The target is a Dam family DNA adenine methyltransferase from Enterobacterales: MPCDISEHEAPCSWQRPFLKWAGGKYSLLPALDQLIPAGNRLIEPFVGGGSVFMNSNKHDRFLLADVNPDLINLYQMLAVVPDSVISEAMKAFRHLNDAENFTVIREAFNAQQLDAIERAAAFLYLNRHCFNGLIRYNRDGFFNVSWGKYKAPYFPEEEIKAFTRKSHACVFMNASFSRT

The starting design is a 71-residue minibinder: MPVVIRAYKKITGDNLIYIHITNEQDSVLFVAPQKSDKKKDLEKFLKMMGLDNVDLDKLPEGEWIDVADLQ

Modelled complex:
């Protein structure tokens, strides 16, 4: 039936984030959806993996901040040049699924020699290839999580495309409050 | 324009704090563990938005309150 309640919600059908992110809000969506008031713009000071804004039907615009500049770069590049980011990342996901290539990509990422698109793709690669999807940096700002031993990690193409469609309503901001 | 601040404390062993700060146009959403360093970063974010008179520790739980009434 067209309005089958079982699918409601399948609401259950919340849009999943494309990143693995510690402290993600996906499981909180039923409660948060009831608490968040409607309005013109939702502001998330810590957008993280993006579960809340991706699933809001109550707002037309989104201001989405995070203290992690690599997260914000990924989101900004997906909003502006999604096909380039996806193409770059898919090549790595298809061909570079071993310890040696993981180490090479992490070293390139930490050497700060990647352009914004390359860095976005590398961040997505590291997120899905590192241990438990942990995004962690040492005191020198180097991403320092080990390879998770995933030889065929899921490339979240459909989730990324959903993000990209929503990104037209978004402004992304790096908000590094503690360094000012 | 009234600023509405809501706080929610989840008691499931995680002690999550939900804070919503809204006006007619914008909703600020914050969720974190009670002892998270992110709470201090939220305070800095709110100051940047002009909401630095909000004492997050004095918010009543489970109800919407007009921030003006905290003063």
């Amino acid at each position: 039936m067209p309005c089958d309640i079982s699918e409601h919600e399948a609401p259950c059908s919340w849009q999943r984030p494309f990143l693995k992110w510690a402290g993600g809000k996906y499981s909180l969506l039923p409660a948060l959806d009831q608490l968040i008031p409607a309005g013109n713009r939702l502001i998330e000071p810590f957008v993280g993996g993006g579960s809340v804004f991706m699933n809001s039907n109550k707002h037309d615009r989104f201001l989405l901040a995070d203290v992690n500049p690599d997260l914000i770069n990924l989101y900004q590049m997906l909003a502006v040049v999604p096909d380039s980011v996806i193409s770059e990342a898919m090549k790595a996901f298809r061909h570079l699924n071993d310890a040696e290539n993981f180490t090479v990509i992490r070293e390139a990422f930490n050497a700060q020699q990647l352009d914004a698109i390359e860095r976005a793709a590398a961040f997505l690669y590291l997120n899905r290839h590192c241990f438990n999807g942990l995004i962690r940096y040492n005191r020198d700002g180097f991403f320092n999580v080990s390879w998770g031993k995933y030889k065929a990690p899921y490339f979240p193409e459909e989730e990324i495309k959903a993000f990209t469609r929503k990104s037209h309503a978004c402004v992304f901001m790096n908000a590094s409050f503690s360094r000012t | 324009m009234p600023v509405v601040i809501r706080a929610y404390k989840k008691i499931t062993g995680d002690n999550l704090i939900y804070i919503h700060i809204t006006n007619e146009q914008d909703s600020v959403l914050f969720v974190a563990p009670q002892k998270s360093d992110k709470k201090k970063d939220l305070e800095k974010f709110l100051k940047m938005m002009g909401l630095d008179n909000v004492d997050l520790d004095k918010l009543p739980e489970g109800e919407w309150i007009d921030v003006a009434d905290l003063q």

The site centres on a target strand, where Arg41 and Ile43 form backbone hydrogen bonds with the binder's third strand. On one side, the binder's first two strands meet the target's Leu28, Leu32, Leu35 and Pro37. On the other, its helix covers the target's Pro45, Phe46 and Phe177.

All structures and outcomes here are computed, not measured, and real binding may differ. Each replacement is made in the template, the best binder so far, initially the starting design.

Following phenylalanine 45 to valine, how does the design compare with the template?

Result: It is predicted to bind worse. Phe45, in the binder's helix, rests against the target's Ile43, Pro45, Met173 and Phe177. The valine design cannot be placed reliably, perhaps because valine is too small to span this hydrophobic patch.

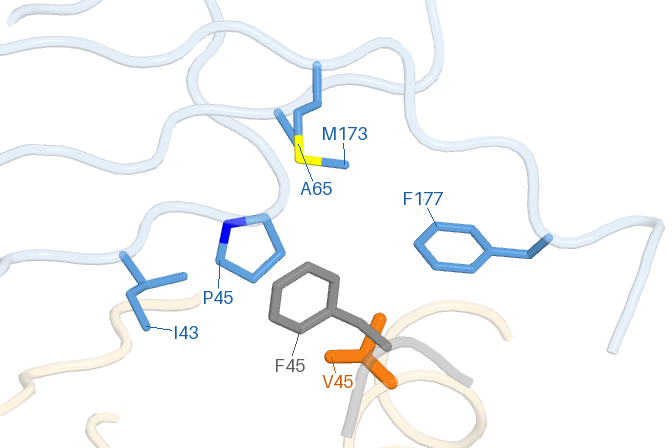
Phenylalanine 45 (gray) to valine (orange), with target residues including Ile43, Pro45 and Phe177 in blue. Dashes in these pictures mark polar contacts in a single prediction; the description keeps to bonds found in a majority of the models.

Is the design with lysine 38 to methionine going to bind worse?

Result: Yes, worse, by prediction. The binder's helical Lys38 lies against the target's Phe46. Methionine offers similar length without the charge, which may matter, but there is no dependable model of its contacts.

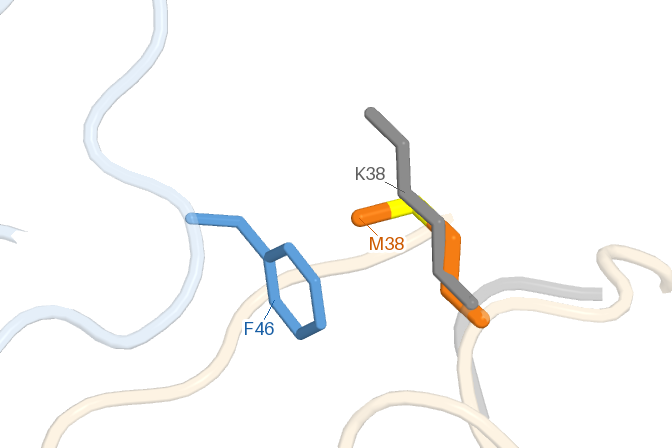
Lysine 38 to methionine, beside the target's Phe46.

Suppose we change tyrosine 18 to phenylalanine and lysine 44 to glutamate. What happens to binding?

Result: Predicted binding decreases sharply. In the template, Tyr18 on the second strand meets the target's Leu32 and Leu35, while helical Lys44 meets the target's Phe177. The new complex is uncertain, and the effects of losing a hydroxyl and reversing a charge cannot be separated.

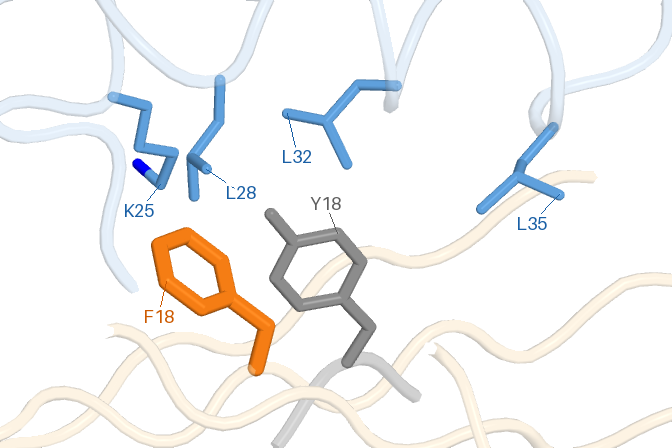
Tyrosine 18 to phenylalanine, near the target's Leu28, Leu32 and Leu35.

Does aspartate 26 to leucine, with aspartate 41 to leucine, leave binding intact?

Result: No, it greatly impairs modelled binding. The binder's Asp26, on the third strand, forms a salt bridge with the target's Arg41, and helical Asp41 touches the target's Phe46 and Phe177. No clear arrangement emerges afterwards. Leucine cannot form that bridge, though either replacement could be responsible.

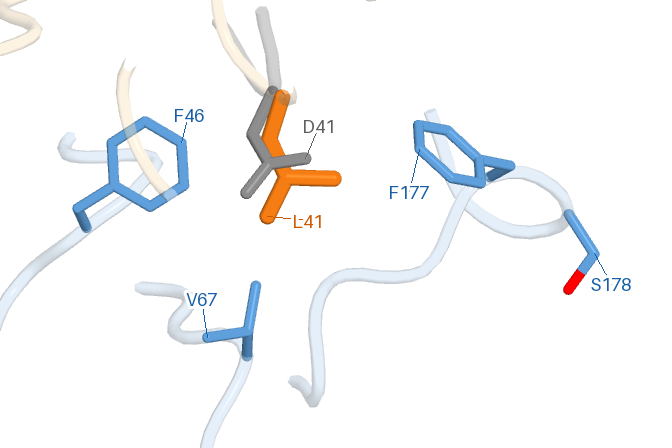
Aspartate 41 to leucine, near the target's Phe46, Val67 and Phe177.

Is aspartate 26 to glutamate likely to make the binder stickier?

Result: No, it is expected to be less sticky. Glutamate keeps the charge but reaches farther. Its placement is unresolved, so we can only infer that the shorter aspartate fits better against the target's Arg41 and Ile43.

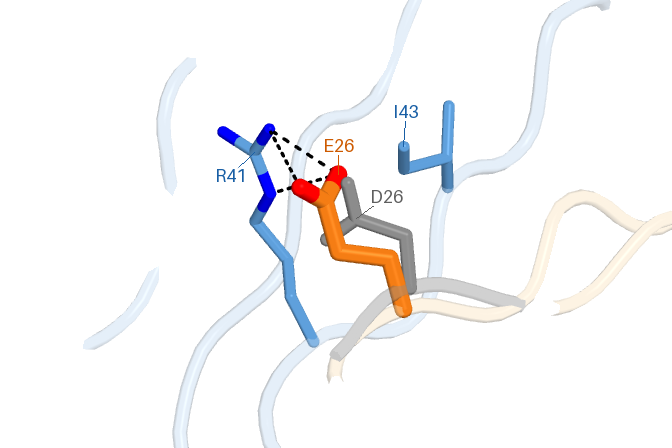
Aspartate 26 to glutamate, beside the target's Arg41 and Ile43.

Weaker or stronger: the binder with lysine 38 to phenylalanine?

Result: Weaker, as computed. A ring might seem a natural partner for the target's Phe46, which the lysine touches, yet no trustworthy complex results. As with methionine, losing the charge is a possible cause.

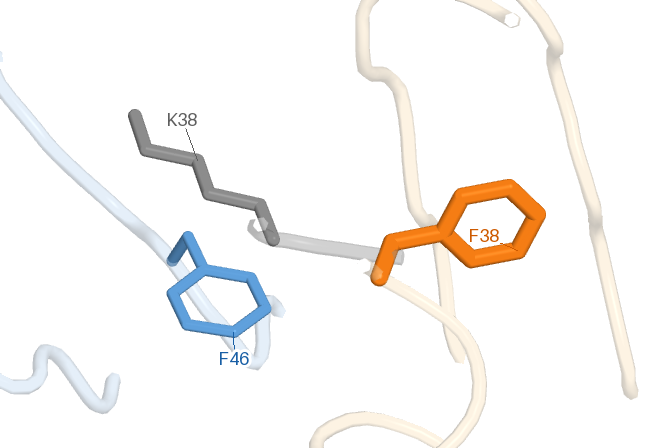
Lysine 38 to phenylalanine, beside the target's Phe46.

After phenylalanine 45 to methionine, how does binding compare with the template's?

Result: It is predicted to be worse, and the new contacts are uncertain. Taken with valine, this suggests that the target patch around Ile43, Pro45 and Phe177 prefers a broad ring to other hydrophobic shapes.

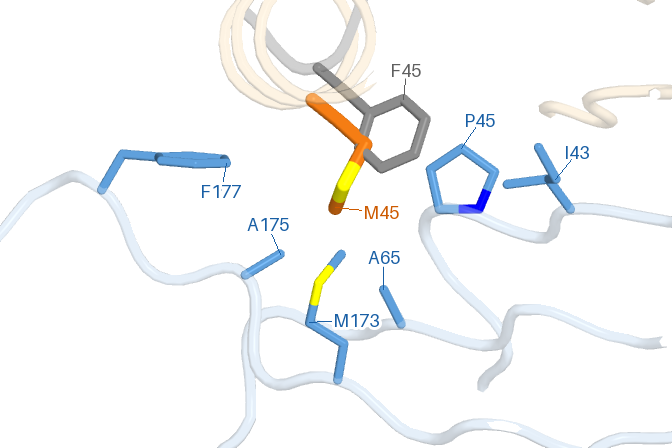
Phenylalanine 45 to methionine, among the target's Ile43, Pro45, Met173 and Phe177.

Will the design with glutamine 25 to glycine bind worse?

Result: No, it is predicted to bind far better, and becomes the template. At the start of the binder's third strand, Gln25 makes backbone hydrogen bonds with the target's Asn40 and Arg41; glycine keeps the link to Asn40.

Meanwhile, the binder's second strand changes its contacts. Leu16 and Tyr18 let go, while Ile17, Ile19 and Ile21 meet the target's Leu32, Leu35 and Pro37, respectively. Glycine's backbone freedom may ease the turn between the strands and permit this repacking.

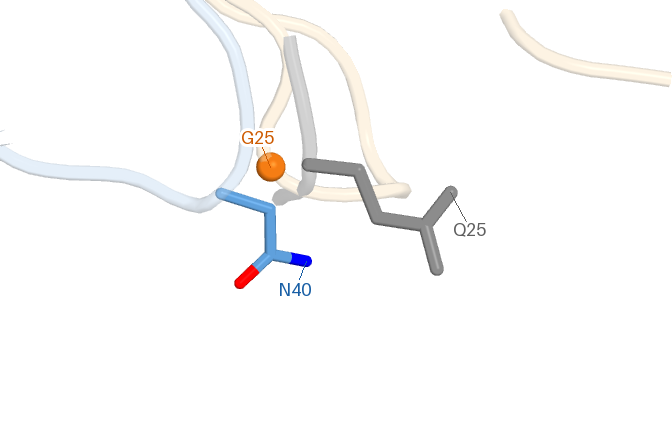
Glutamine 25 to glycine, beside the target's Asn40.

What happens to binding with glutamate 24 to asparagine and valine 28 to phenylalanine?

Result: Predicted binding stays about level, so the template stands. Binder loop position 24 still bonds to the target's Asn40 through its backbone, and strand position 28 still covers the target's Ile43 and Pro45. Added contacts elsewhere, including binder Phe30 with target Pro45, bring no evident benefit.

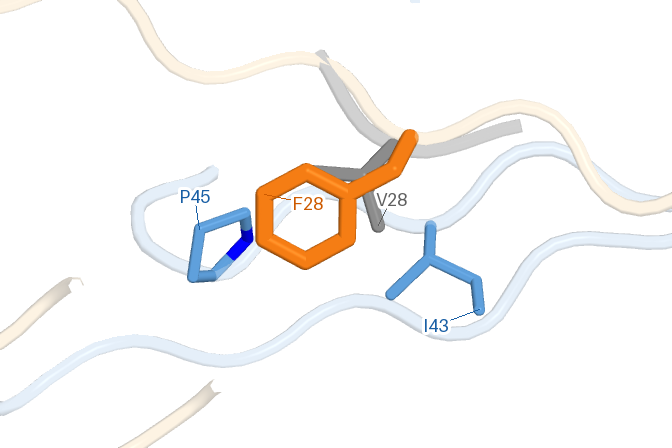
Valine 28 to phenylalanine, against the target's Ile43 and Pro45.

Does aspartate 41 to phenylalanine leave binding intact?

Result: Yes, essentially untouched in the prediction. The ring retains the target's Phe46 and Phe177 as neighbours and also reaches its Pro45, Val67 and Ala175. The contacts do not explain why broader packing earns nothing, and the template keeps aspartate.

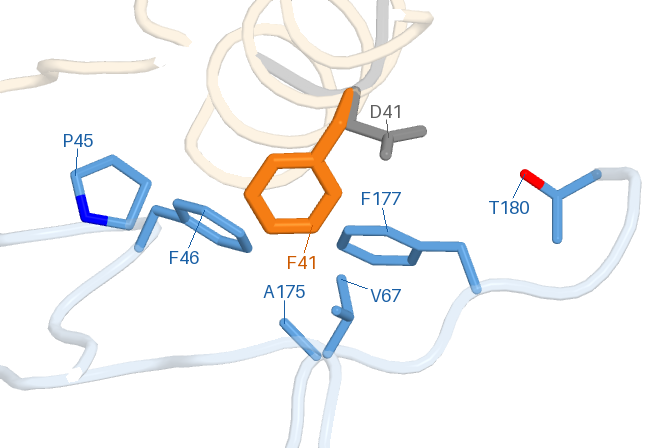
Aspartate 41 to phenylalanine, among the target's Pro45, Phe46, Val67 and Phe177.

Is isoleucine 17 to valine, with lysine 38 to isoleucine, likely to make the binder stickier?

Result: No, it is modelled as less sticky. The shorter valine only grazes the target's Leu32, and position 38 loses steady contact with the target's Phe46. Binder Asp41 and Phe45 also leave target Phe177, although binder Met49 gains target Leu63. Looser packing on either flank could account for the decline.

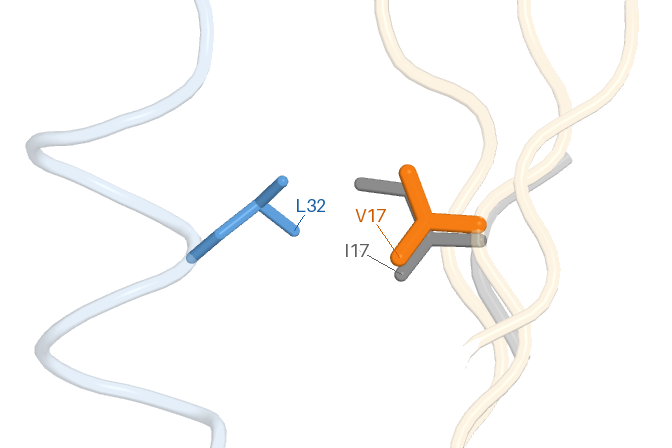
Isoleucine 17 to valine, beside the target's Leu32.

Weaker or stronger: the binder with valine 28 to leucine and leucine 29 to valine?

Result: Neither, by prediction, and the template stays. Binder position 28 keeps its partners. Position 29 trades the target's Leu32 and Val52 for Leu42 and Glu44, retaining Ile36 and the backbone bond to Ile43. Preserved strand pairing may explain the tolerance.

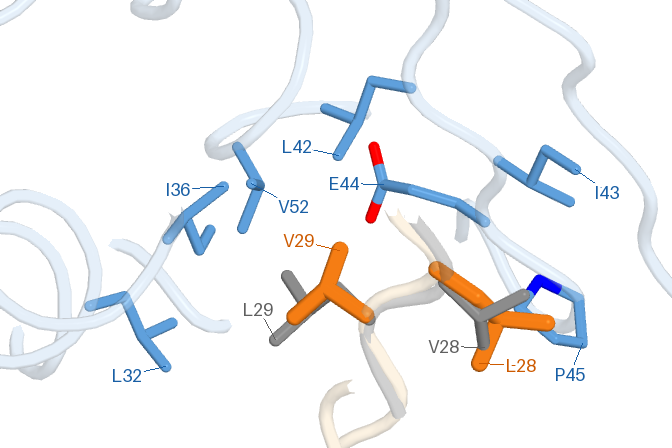
Valine 28 to leucine and leucine 29 to valine, near the target's Ile36, Ile43 and Pro45.

Following serine 27 to valine and leucine 42 to phenylalanine, how does the design compare with the template?

Result: It is predicted to bind better, and both replacements enter the template. The binder's Val27 keeps serine's backbone bonds to the target's Arg41 and Ile43 and adds packing against target Pro37, Leu42 and His59. In the binder's helix, Phe42 settles on the target's Pro45, which leucine only brushed.

Elsewhere, binder Lys10 and Ile19 gain target Leu35 and Ile36, while binder Leu29 and Asp41 lose target Leu32 and Phe177. Valine suits strands and both replacements add nonpolar surface, but neither can be credited alone.

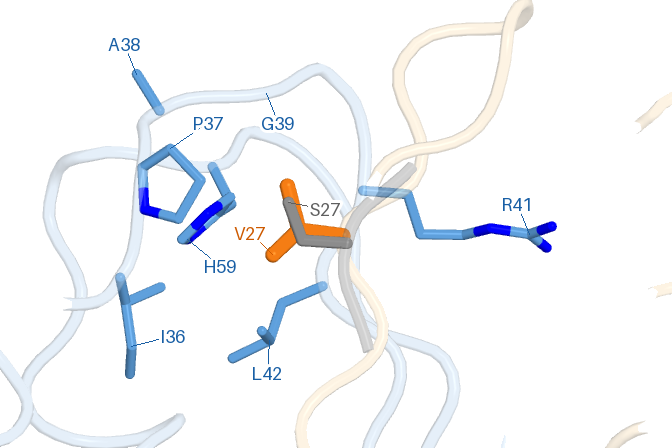
Serine 27 to valine, among the target's Pro37, Arg41, Leu42 and His59.

Is the design with lysine 10 to tyrosine going to bind worse?

Result: No, about equally, as computed, and lysine stays. Either side chain on the binder's first strand leans on the target's Leu35, suggesting that lysine's hydrocarbon stem already suffices.

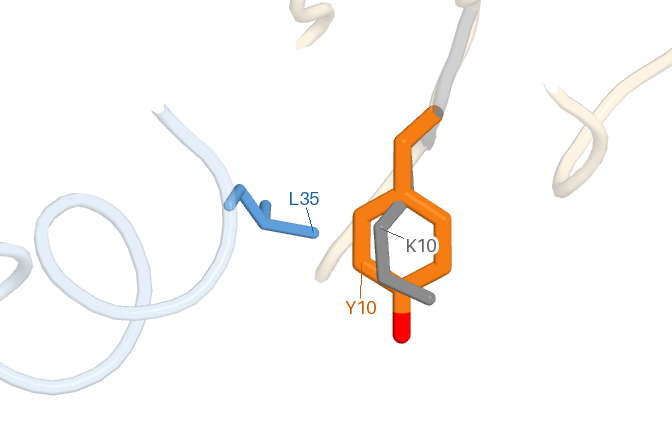
Lysine 10 to tyrosine, beside the target's Leu35.

Suppose we change asparagine 15 to arginine and phenylalanine 42 to tyrosine. What happens to binding?

Result: Expected binding stays put, as does the template. On the binder's second strand, arginine reaches the target's Leu28, which asparagine scarcely meets, and tyrosine preserves the ring contact with target Pro45. Small gains and a loss along the binder's helix make no clear difference.

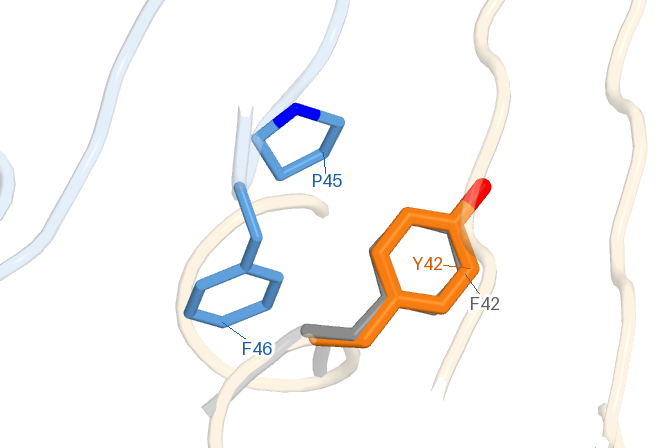
Phenylalanine 42 to tyrosine, near the target's Pro45 and Phe46.

Does isoleucine 21 to threonine, with lysine 44 to threonine, leave binding intact?

Result: Yes, predicted binding is essentially unchanged, and neither is kept. Binder position 21 nearly loses the target's Pro37, and position 44 slips off the target's Phe177. These contacts may be dispensable, or offset by a new backbone bond between binder Gly25 and target Arg41.

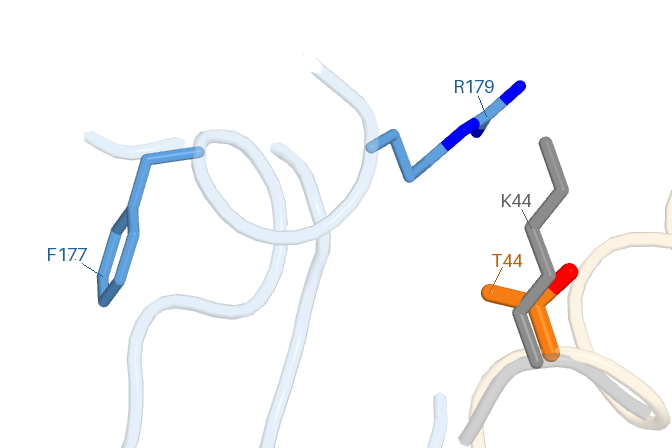
Lysine 44 to threonine, near the target's Phe177 and Arg179.

Is lysine 38 to arginine likely to make the binder stickier?

Result: No, little change is predicted, so lysine remains. Arginine lies against the target's Phe46, which lysine only skims in this template. Its tolerance fits a preference for a long, positively charged side chain here.

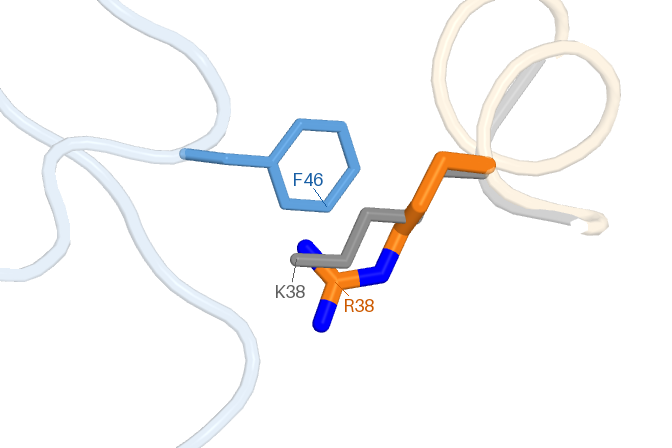
Lysine 38 to arginine, beside the target's Phe46.

Weaker or stronger: the binder with phenylalanine 45 to tyrosine?

Result: Neither, in the model, and phenylalanine stays. Both rings cover the target's Ile43, Pro45 and Phe177. This supports an aromatic preference, although the valine and methionine results come from an earlier template.

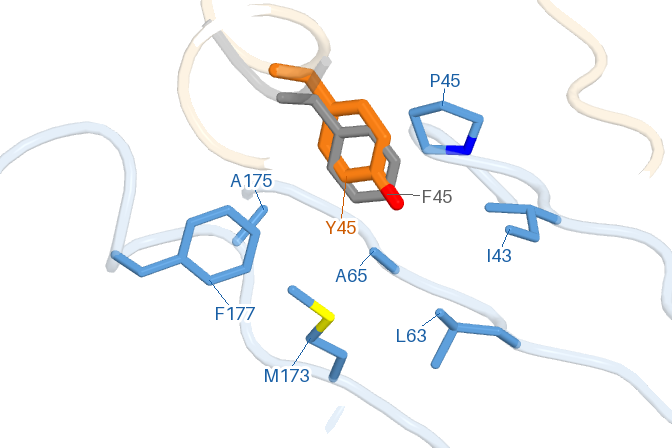
Phenylalanine 45 to tyrosine, among the target's Ile43, Pro45 and Phe177.

The best design overall carries glutamine 25 to glycine, serine 27 to valine and leucine 42 to phenylalanine. Its interface is confidently modelled, and it is predicted to bind far better than the start.

Its sequence is: MPVVIRAYKKITGDNLIYIHITNEGDVVLFVAPQKSDKKKDFEKFLKMMGLDNVDLDKLPEGEWIDVADLQ

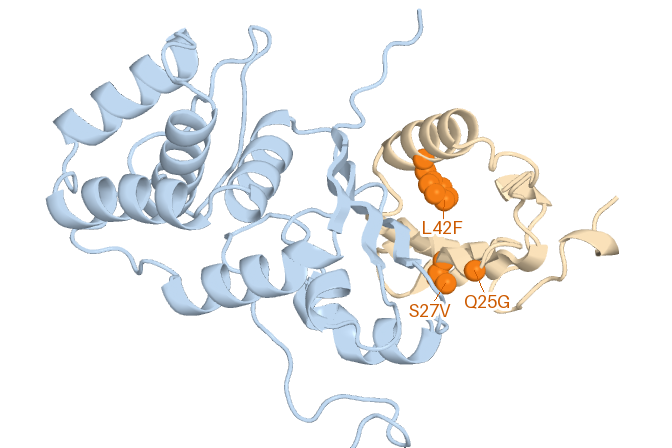
The final complex, with the target pale blue, the binder pale orange and side chains that differ from the start as orange spheres.

For this target, the predictions favor a binder strand, positions 25 to 29, whose backbone pairs with the target between Asn40 and Ile43. Glycine at binder position 25 gives the clearest gain. Position 26 does best with a short acidic side chain facing the target's Arg41, while binder positions 28 and 29 accept hydrophobic alternatives. Valine at 27 and phenylalanine at 42 are favored as a pair.

Hydrophobic packing flanks this strand. The binder's Ile19 covers the target's Leu35 and Ile36, and an aromatic ring at binder position 45 spans the target's Ile43, Pro45 and Phe177. Binder position 38 fares best as lysine or arginine.

In the binder, the predictions argue against valine or methionine at 45, hydrophobic replacements at 38 and glutamate at 26. They argue strongly against pairing Phe18 with Glu44, or Leu26 with Leu41. Extra bulk at 10, 28 or 41 brings no clear predicted gain, even where it touches more of the target.